The target was the protein NO VEIN C-terminal domain-containing protein.

Target sequence: MARNETKLWRKFKEKTPNIIWTRIENSASFGTPDLLGYNKNNTFFTVEMKVIKRYFKFSPHQKSFHIRHPKNSFILAETLAPCSVKLYEGSQILSLVSCTVVPEPLACDFNNISLYLDSL

Starting nanobody binder, numbered sequentially along the chain: QVQLQESGGGLVQAGGSLRLSCAASGSSTRRYAMGWYRQAPGKEREFVAGIFRNGVTVYADSVKGRFTISRDNDTVYLQMNSLKPEDTAVYYCAADRYGMFGNPDGMDYWGQGTQVTVSS

Here is the predicted structure of the unmutated complex.
Amino acid sequence: MARNETKLWRKFKEKTPNIIWTRIENSASFGTPDLLGYNKNNTFFTVEMKVIKRYFKFSPHQKSFHIRHPKNSFILAETLAPCSVKLYEGSQILSLVSCTVVPEPLACDFNNISLYLDSL
Amino acid sequence: QVQLQESGGGLVQAGGSLRLSCAASGSSTRRYAMGWYRQAPGKEREFVAGIFRNGVTVYADSVKGRFTISRDNDTVYLQMNSLKPEDTAVYYCAADRYGMFGNPDGMDYWGQGTQVTVSS
Repeated sequence: MARNETKLWRKFKEKTPNIIWTRIENSASFGTPDLLGYNKNNTFFTVEMKVIKRYFKFSPHQKSFHIRHPKNSFILAETLAPCSVKLYEGSQILSLVSCTVVPEPLACDFNNISLYLDSL
Repeated sequence: QVQLQESGGGLVQAGGSLRLSCAASGSSTRRYAMGWYRQAPGKEREFVAGIFRNGVTVYADSVKGRFTISRDNDTVYLQMNSLKPEDTAVYYCAADRYGMFGNPDGMDYWGQGTQVTVSS
């Protein structure tokens, strides 16, 4: 996990008190998301974290993972203001890298992202 | 610019049901999170229920199990069952691109409101 993503993770964990998080350490599968989440509705989901200055960058393995898991996979992005923290569906990953049209997020701001994930 | 119009309010006995509708016009609202807020006399406006762009729903604790939000094209509904006198309020439809349900100051568009009165 990159240093900037470590800062994002610590704040995200703090702002999502109703989610049981497991950090997904290295495994035999490349491109596995950073986080496995489990909410009070007994729903599992994954979160890929990115800190973006200009363009989204994902490895081929990360793209493959999110294409193959179209439900309950999410991308949490920290970007420039306004709405500096955004949640996207993982299935938006190809649109995010295209740079032709900026996809709309599911939710913005940590409080609203927490509300969304709690409701899965 | 989106315009929102609530309907379906009225007077109902405690334990009864009402269904509120929010018709949206001006542009397609499929790109928006939509929600309901309410304001009783002398109180601040409070969140009731919301539906994110992808259909995920969220409810205030005070209405969980009694109220159901749903969307059909550009119309959002709030089915209110087992109504209590404390549900008496003006109900407002709201819309926002980013799903800012936890912050009413962040909602982009508001309806004019519809009165719901629950008698004991």

All structures and binding outcomes were computed predictions, and none was measured.

## Trial 1: Y98E

The predicted binding outlook for Y98E was negative relative to the starting design, which remained the reference. In the binder's CDR3 loop, Y98 had rested against target C83, P105 and C108, sharing a backbone hydrogen bond with C108. The variant could not be placed reliably, suggesting that this version of the loop depended on the ring's packing.

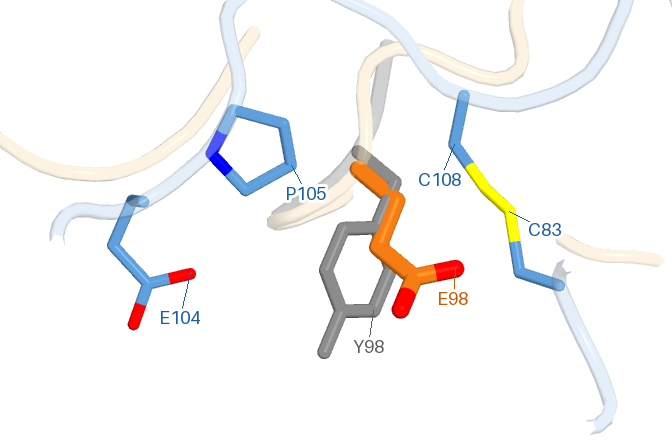
Y98E near target C83, E104, P105 and C108, with the old side chain gray, the new one orange and target residues blue. Dashes in these pictures mark polar contacts in a single prediction; the text follows the consensus of the predictions, so the two can differ.

## Trial 2: N54D, T57A and M100N

Against the target, the form carrying N54D, T57A and M100N was predicted to perform better, and it became the reference. In CDR2, D54 preserved the packing against target L106 and Y116 and the hydrogen bond to Y116, despite the nearby negative charge of target E89. Binder position 57 still only grazed target S119.

In CDR3, N100 gave up methionine's packing against target C108 and D109, while the backbone hydrogen bonds to target N112 passed from binder F101 and G102 to Y98 and G99. This trial alone could not apportion the credit.

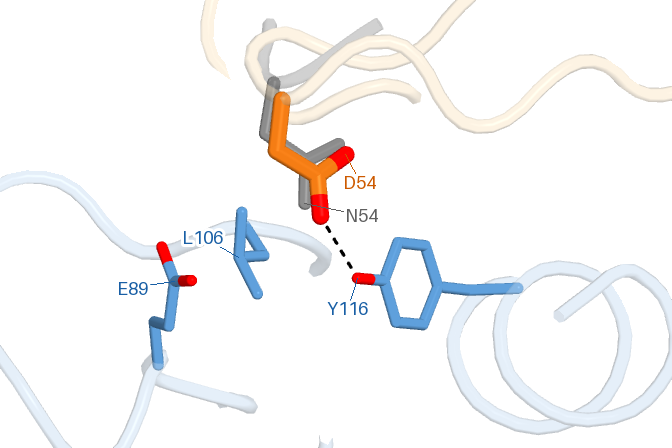
N54D beside target E89, L106 and Y116.

## Trial 3: R53Y

The R53Y variant was expected to bind less tightly than the reference. This CDR2 arginine had lain against target E104 and hydrogen-bonded to the backbone of E104 and P105. Tyrosine gave no dependable binding geometry, perhaps because it lacked arginine's charge and multiple hydrogen bond donors.

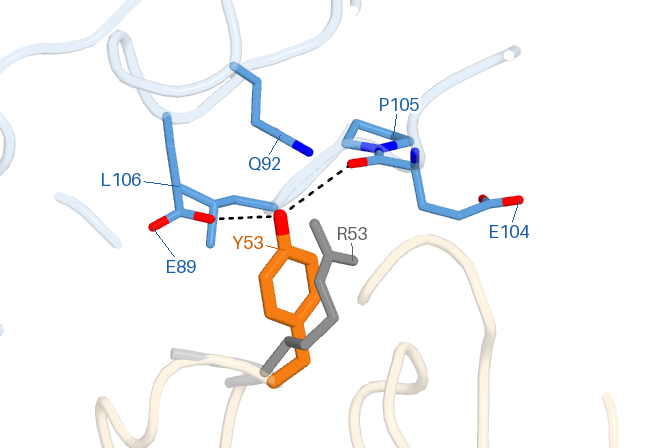
R53Y among target E89, Q92, E104, P105 and L106.

## Trial 4: D54N

Modelled binding deteriorated after D54N. The restored asparagine kept the same contacts with target L106 and Y116, but binder F101 lost its packing against target L115. Aspartate was therefore favored in this setting, although the local contacts did not explain why: removing a like charge near target E89 would ordinarily help.

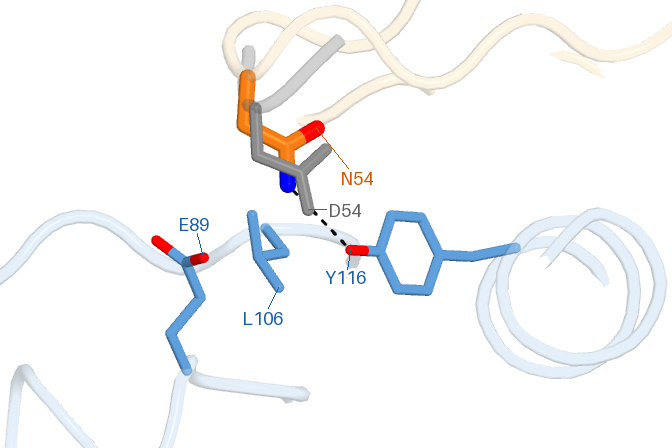
D54N beside target E89, L106 and Y116.

## Trial 5: V56T

V56T amounted to a predicted loss for binding. The CDR2 valine had touched target Y116 and S119, whereas threonine retained only Y116, and CDR3's hydrogen bonds to target N112 rearranged. Since the two side chains are similar in shape, the site probably preferred a methyl group to a polar hydroxyl.

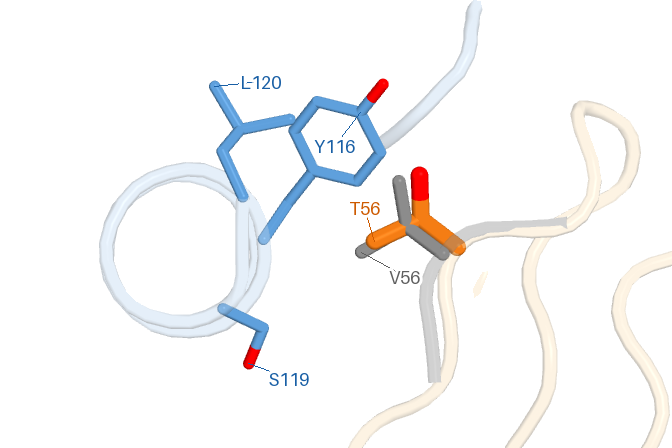
V56T near target Y116, S119 and L120.

## Trial 6: R31I

According to the structural model, R31I greatly decreased binding. In the reference, this CDR1 arginine formed a salt bridge with target E104. Isoleucine, short and uncharged, could not replace that pairing, which may explain why no reliable complex emerged.

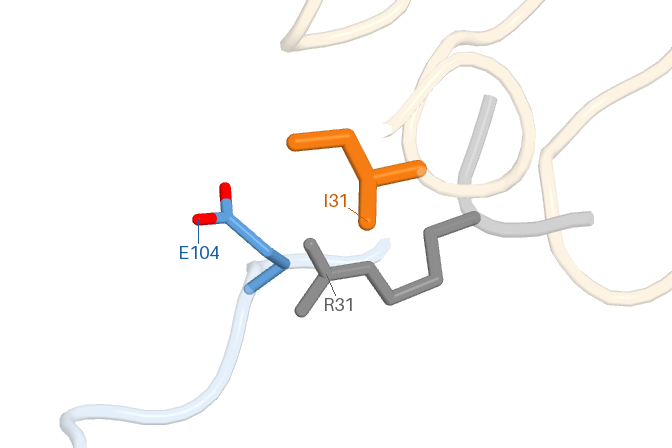
R31I opposite target E104.

## Trial 7: F52L, R97K and Y98W

The computed outlook for F52L, R97K and Y98W together was strongly negative. Binder F52 had packed against target N112 and Y116, R97 against target E104, and Y98 against target P105 and C108. Each swap conserved broad chemical character but changed shape. The variant's placement was uncertain, and no single swap could be blamed.

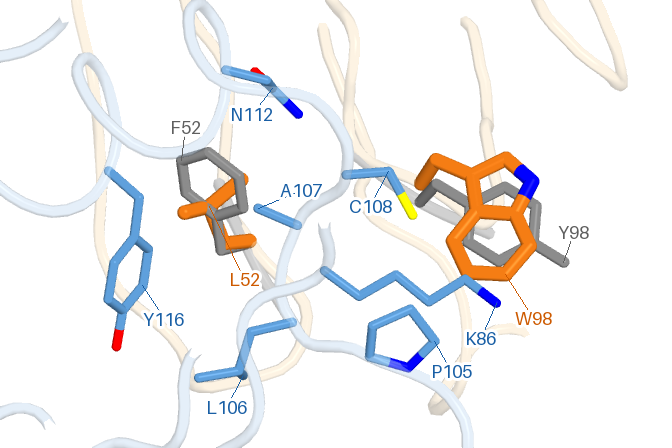
Y98W and F52L laid onto the reference pose, near target P105, C108, N112 and Y116.

## Trial 8: R31H, R97N and Y98I

The form combining R31H, R97N and Y98I was predicted to perform worse than the reference. H31 lost the salt bridge to target E104, although binder N97 hydrogen-bonded to that glutamate where arginine had packed. I98 preserved tyrosine's contacts. Binder R53 also traded its hydrogen bonds to the target backbone for packing against target L106. Weaker anchoring around E104 plausibly contributed.

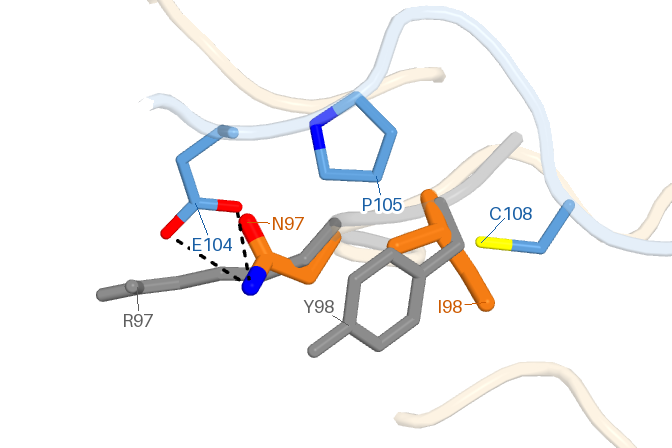
Y98I and R97N beside target E104, P105 and C108.

## Trial 9: F52L

With F52L alone, the nanobody was expected to bind far less tightly than the reference. The CDR2 phenylalanine had lain against N112 and Y116 on a target helix, and leucine yielded no convincing fit. The broad aromatic face seemed important, and its removal could have sufficed to cause the loss in trial 7.

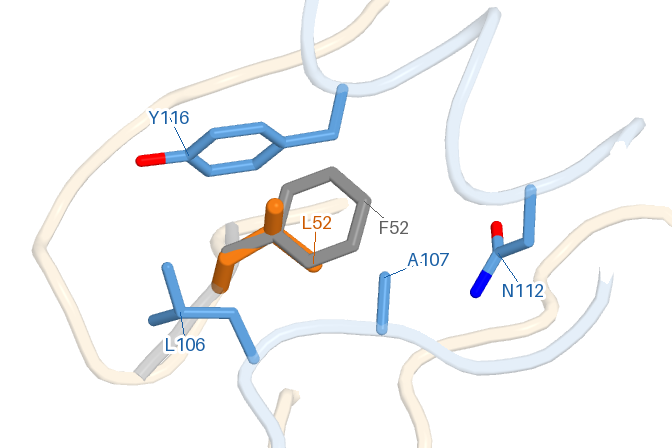
F52L laid onto the reference pose, near target L106, A107, N112 and Y116.

## Trial 10: F101T

Computed binding weakened after F101T. This CDR3 ring had packed against target L115, whereas the smaller threonine merely brushed target N112. Binder Y98 also lost its backbone hydrogen bond to N112. A new contact between binder F52 and target A107 apparently did not compensate.

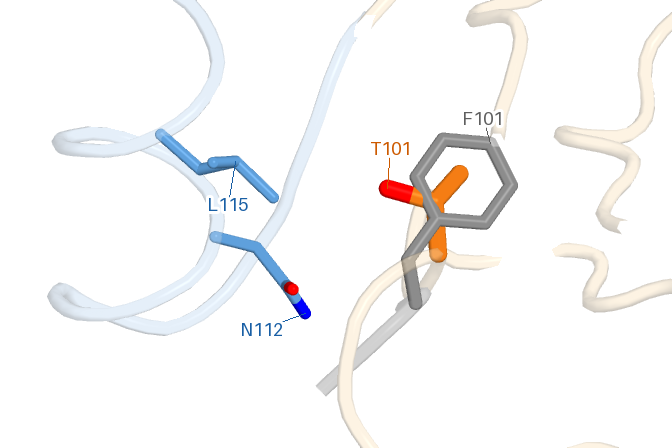
F101T near target N112 and L115.

## Trial 11: G99L

G99L counted as a loss for predicted binding. The backbones of binder G99 and Y98 had both hydrogen-bonded to target N112. Leucine only skimmed that residue, and both bonds disappeared, suggesting that the loop needed glycine's small size or flexibility.

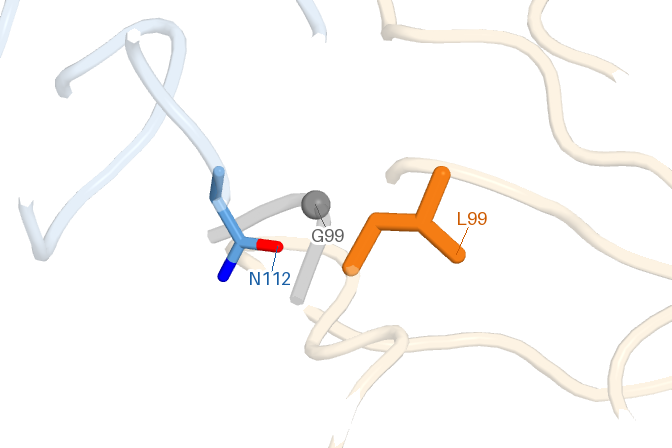
G99L beside target N112.

## Trial 12: G99N

In the model, G99N sharply decreased binding. Where glycine had bonded to target N112, asparagine left the binder without a trustworthy placement. With both a polar and a nonpolar replacement disfavored, the likely difficulty was accommodating a side chain here.

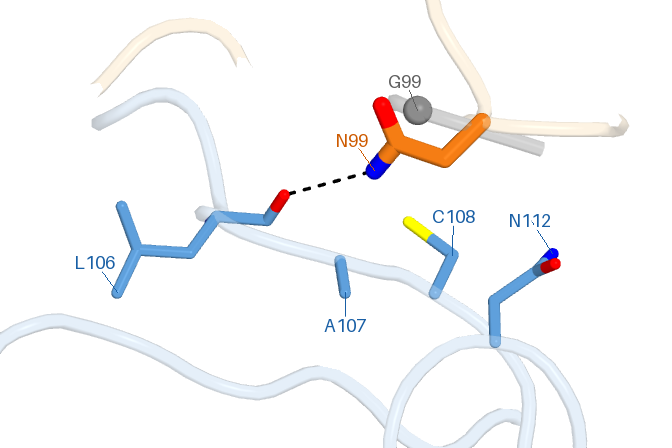
G99N near target L106, A107, C108 and N112.

## Trial 13: G102L

The predicted outlook for G102L was positive, and this variant became the reference. The CDR3 glycine had made no lasting contact. Leucine settled against target N111 and L115, and its backbone hydrogen-bonded to target N112. Binder N100 and F101 also bonded to N112, replacing Y98 and G99. The added hydrophobic side chain probably helped by covering more of the helix.

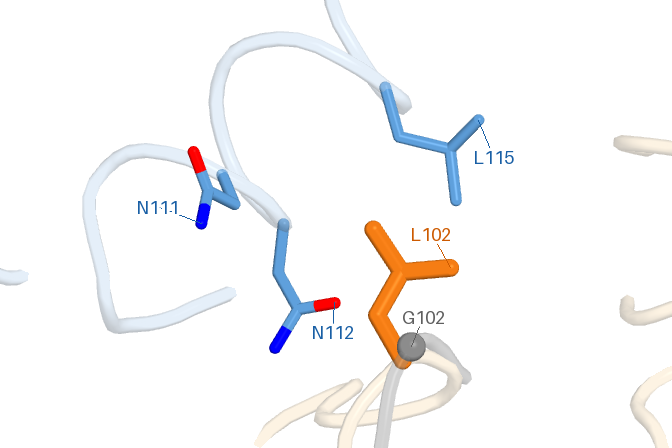
G102L beside target N111, N112 and L115.

## Trial 14: V58F

Against the target, the V58F form was modelled to perform worse than the new reference. Either side chain at this CDR2 position contacted target L115, but with phenylalanine, binder L102 lost its backbone hydrogen bond to target N112. The larger ring may have crowded L102, which also leaned on L115.

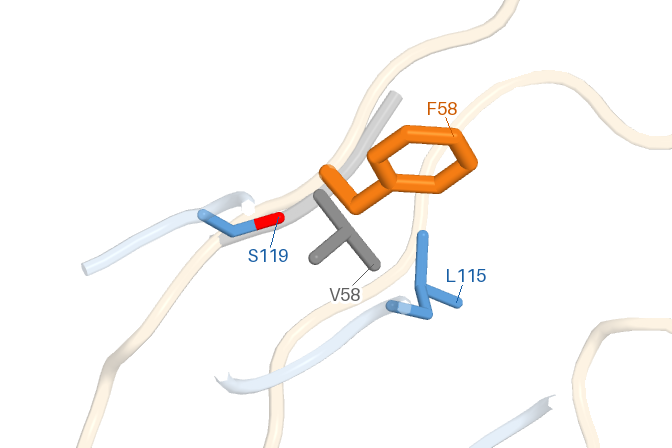
V58F near target L115 and S119.

## Trial 15: Y98E

Made in the current reference, Y98E was predicted to tighten binding, and it was carried forward. Glutamate retained tyrosine's packing against target P105 and C108 and the backbone bond with C108, while adding a salt bridge to target K86. Binder N100 and L102 gained packing against target C108 and N112, respectively. The same swap had fared worse in trial 1, so the intervening changes may have positioned CDR3 to use the charge.

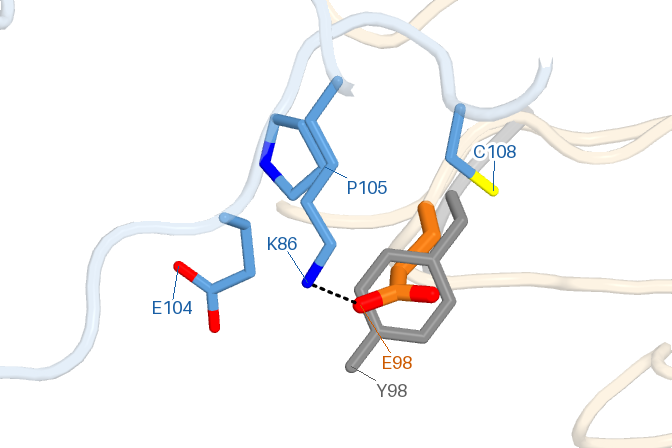
Y98E among target K86, E104, P105 and C108.

## Trial 16: R53Y, N100Y and L102D

After R53Y, N100Y and L102D, computed binding deteriorated severely. Binder R53 had formed a salt bridge with target E89, N100 had hydrogen-bonded to target N112, and L102 had covered target N111, N112 and L115. No reliable complex emerged. Lost charge pairing, added bulk and a carboxylate beside a hydrophobic surface were all possible causes.

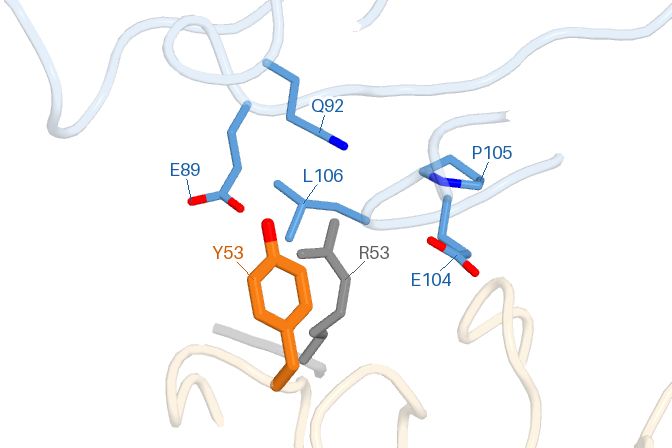
R53Y laid onto the reference pose, near target E89, Q92, E104, P105 and L106.

## What the predictions favored

The best design came from trial 15 and carried N54D, T57A, Y98E, M100N and G102L. It was predicted to bind far better than the start, with a confidently modelled interface.

Final sequence: QVQLQESGGGLVQAGGSLRLSCAASGSSTRRYAMGWYRQAPGKEREFVAGIFRDGVAVYADSVKGRFTISRDNDTVYLQMNSLKPEDTAVYYCAADREGNFLNPDGMDYWGQGTQVTVSS

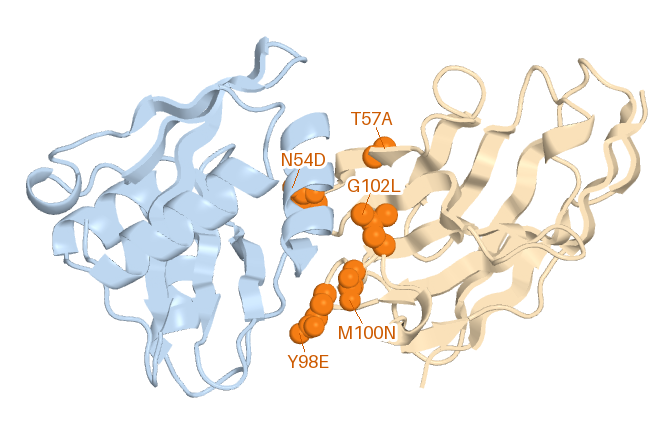
The final complex, with the target pale blue, the binder pale orange and side chains that differ from the start as orange spheres.

Along the target helix from N111 to S119, the predictions favored hydrophobic binder residues of suitable size: aromatic F52, compact V56 and V58, and L102. They also preferred glycine at 99 and phenylalanine at 101, in a loop whose residues 100 to 102 finally hydrogen-bonded to target N112. Binder D54 was favored beside target Y116.

Elsewhere they favored complementary charges: binder R31 and R97 opposite target E104, R53 opposite target E89, and, once the other swaps were present, E98 opposite target K86. They argued against replacing R31 or R53, removing the rings at 52 or 101, enlarging 58 or 99, and making 56 polar.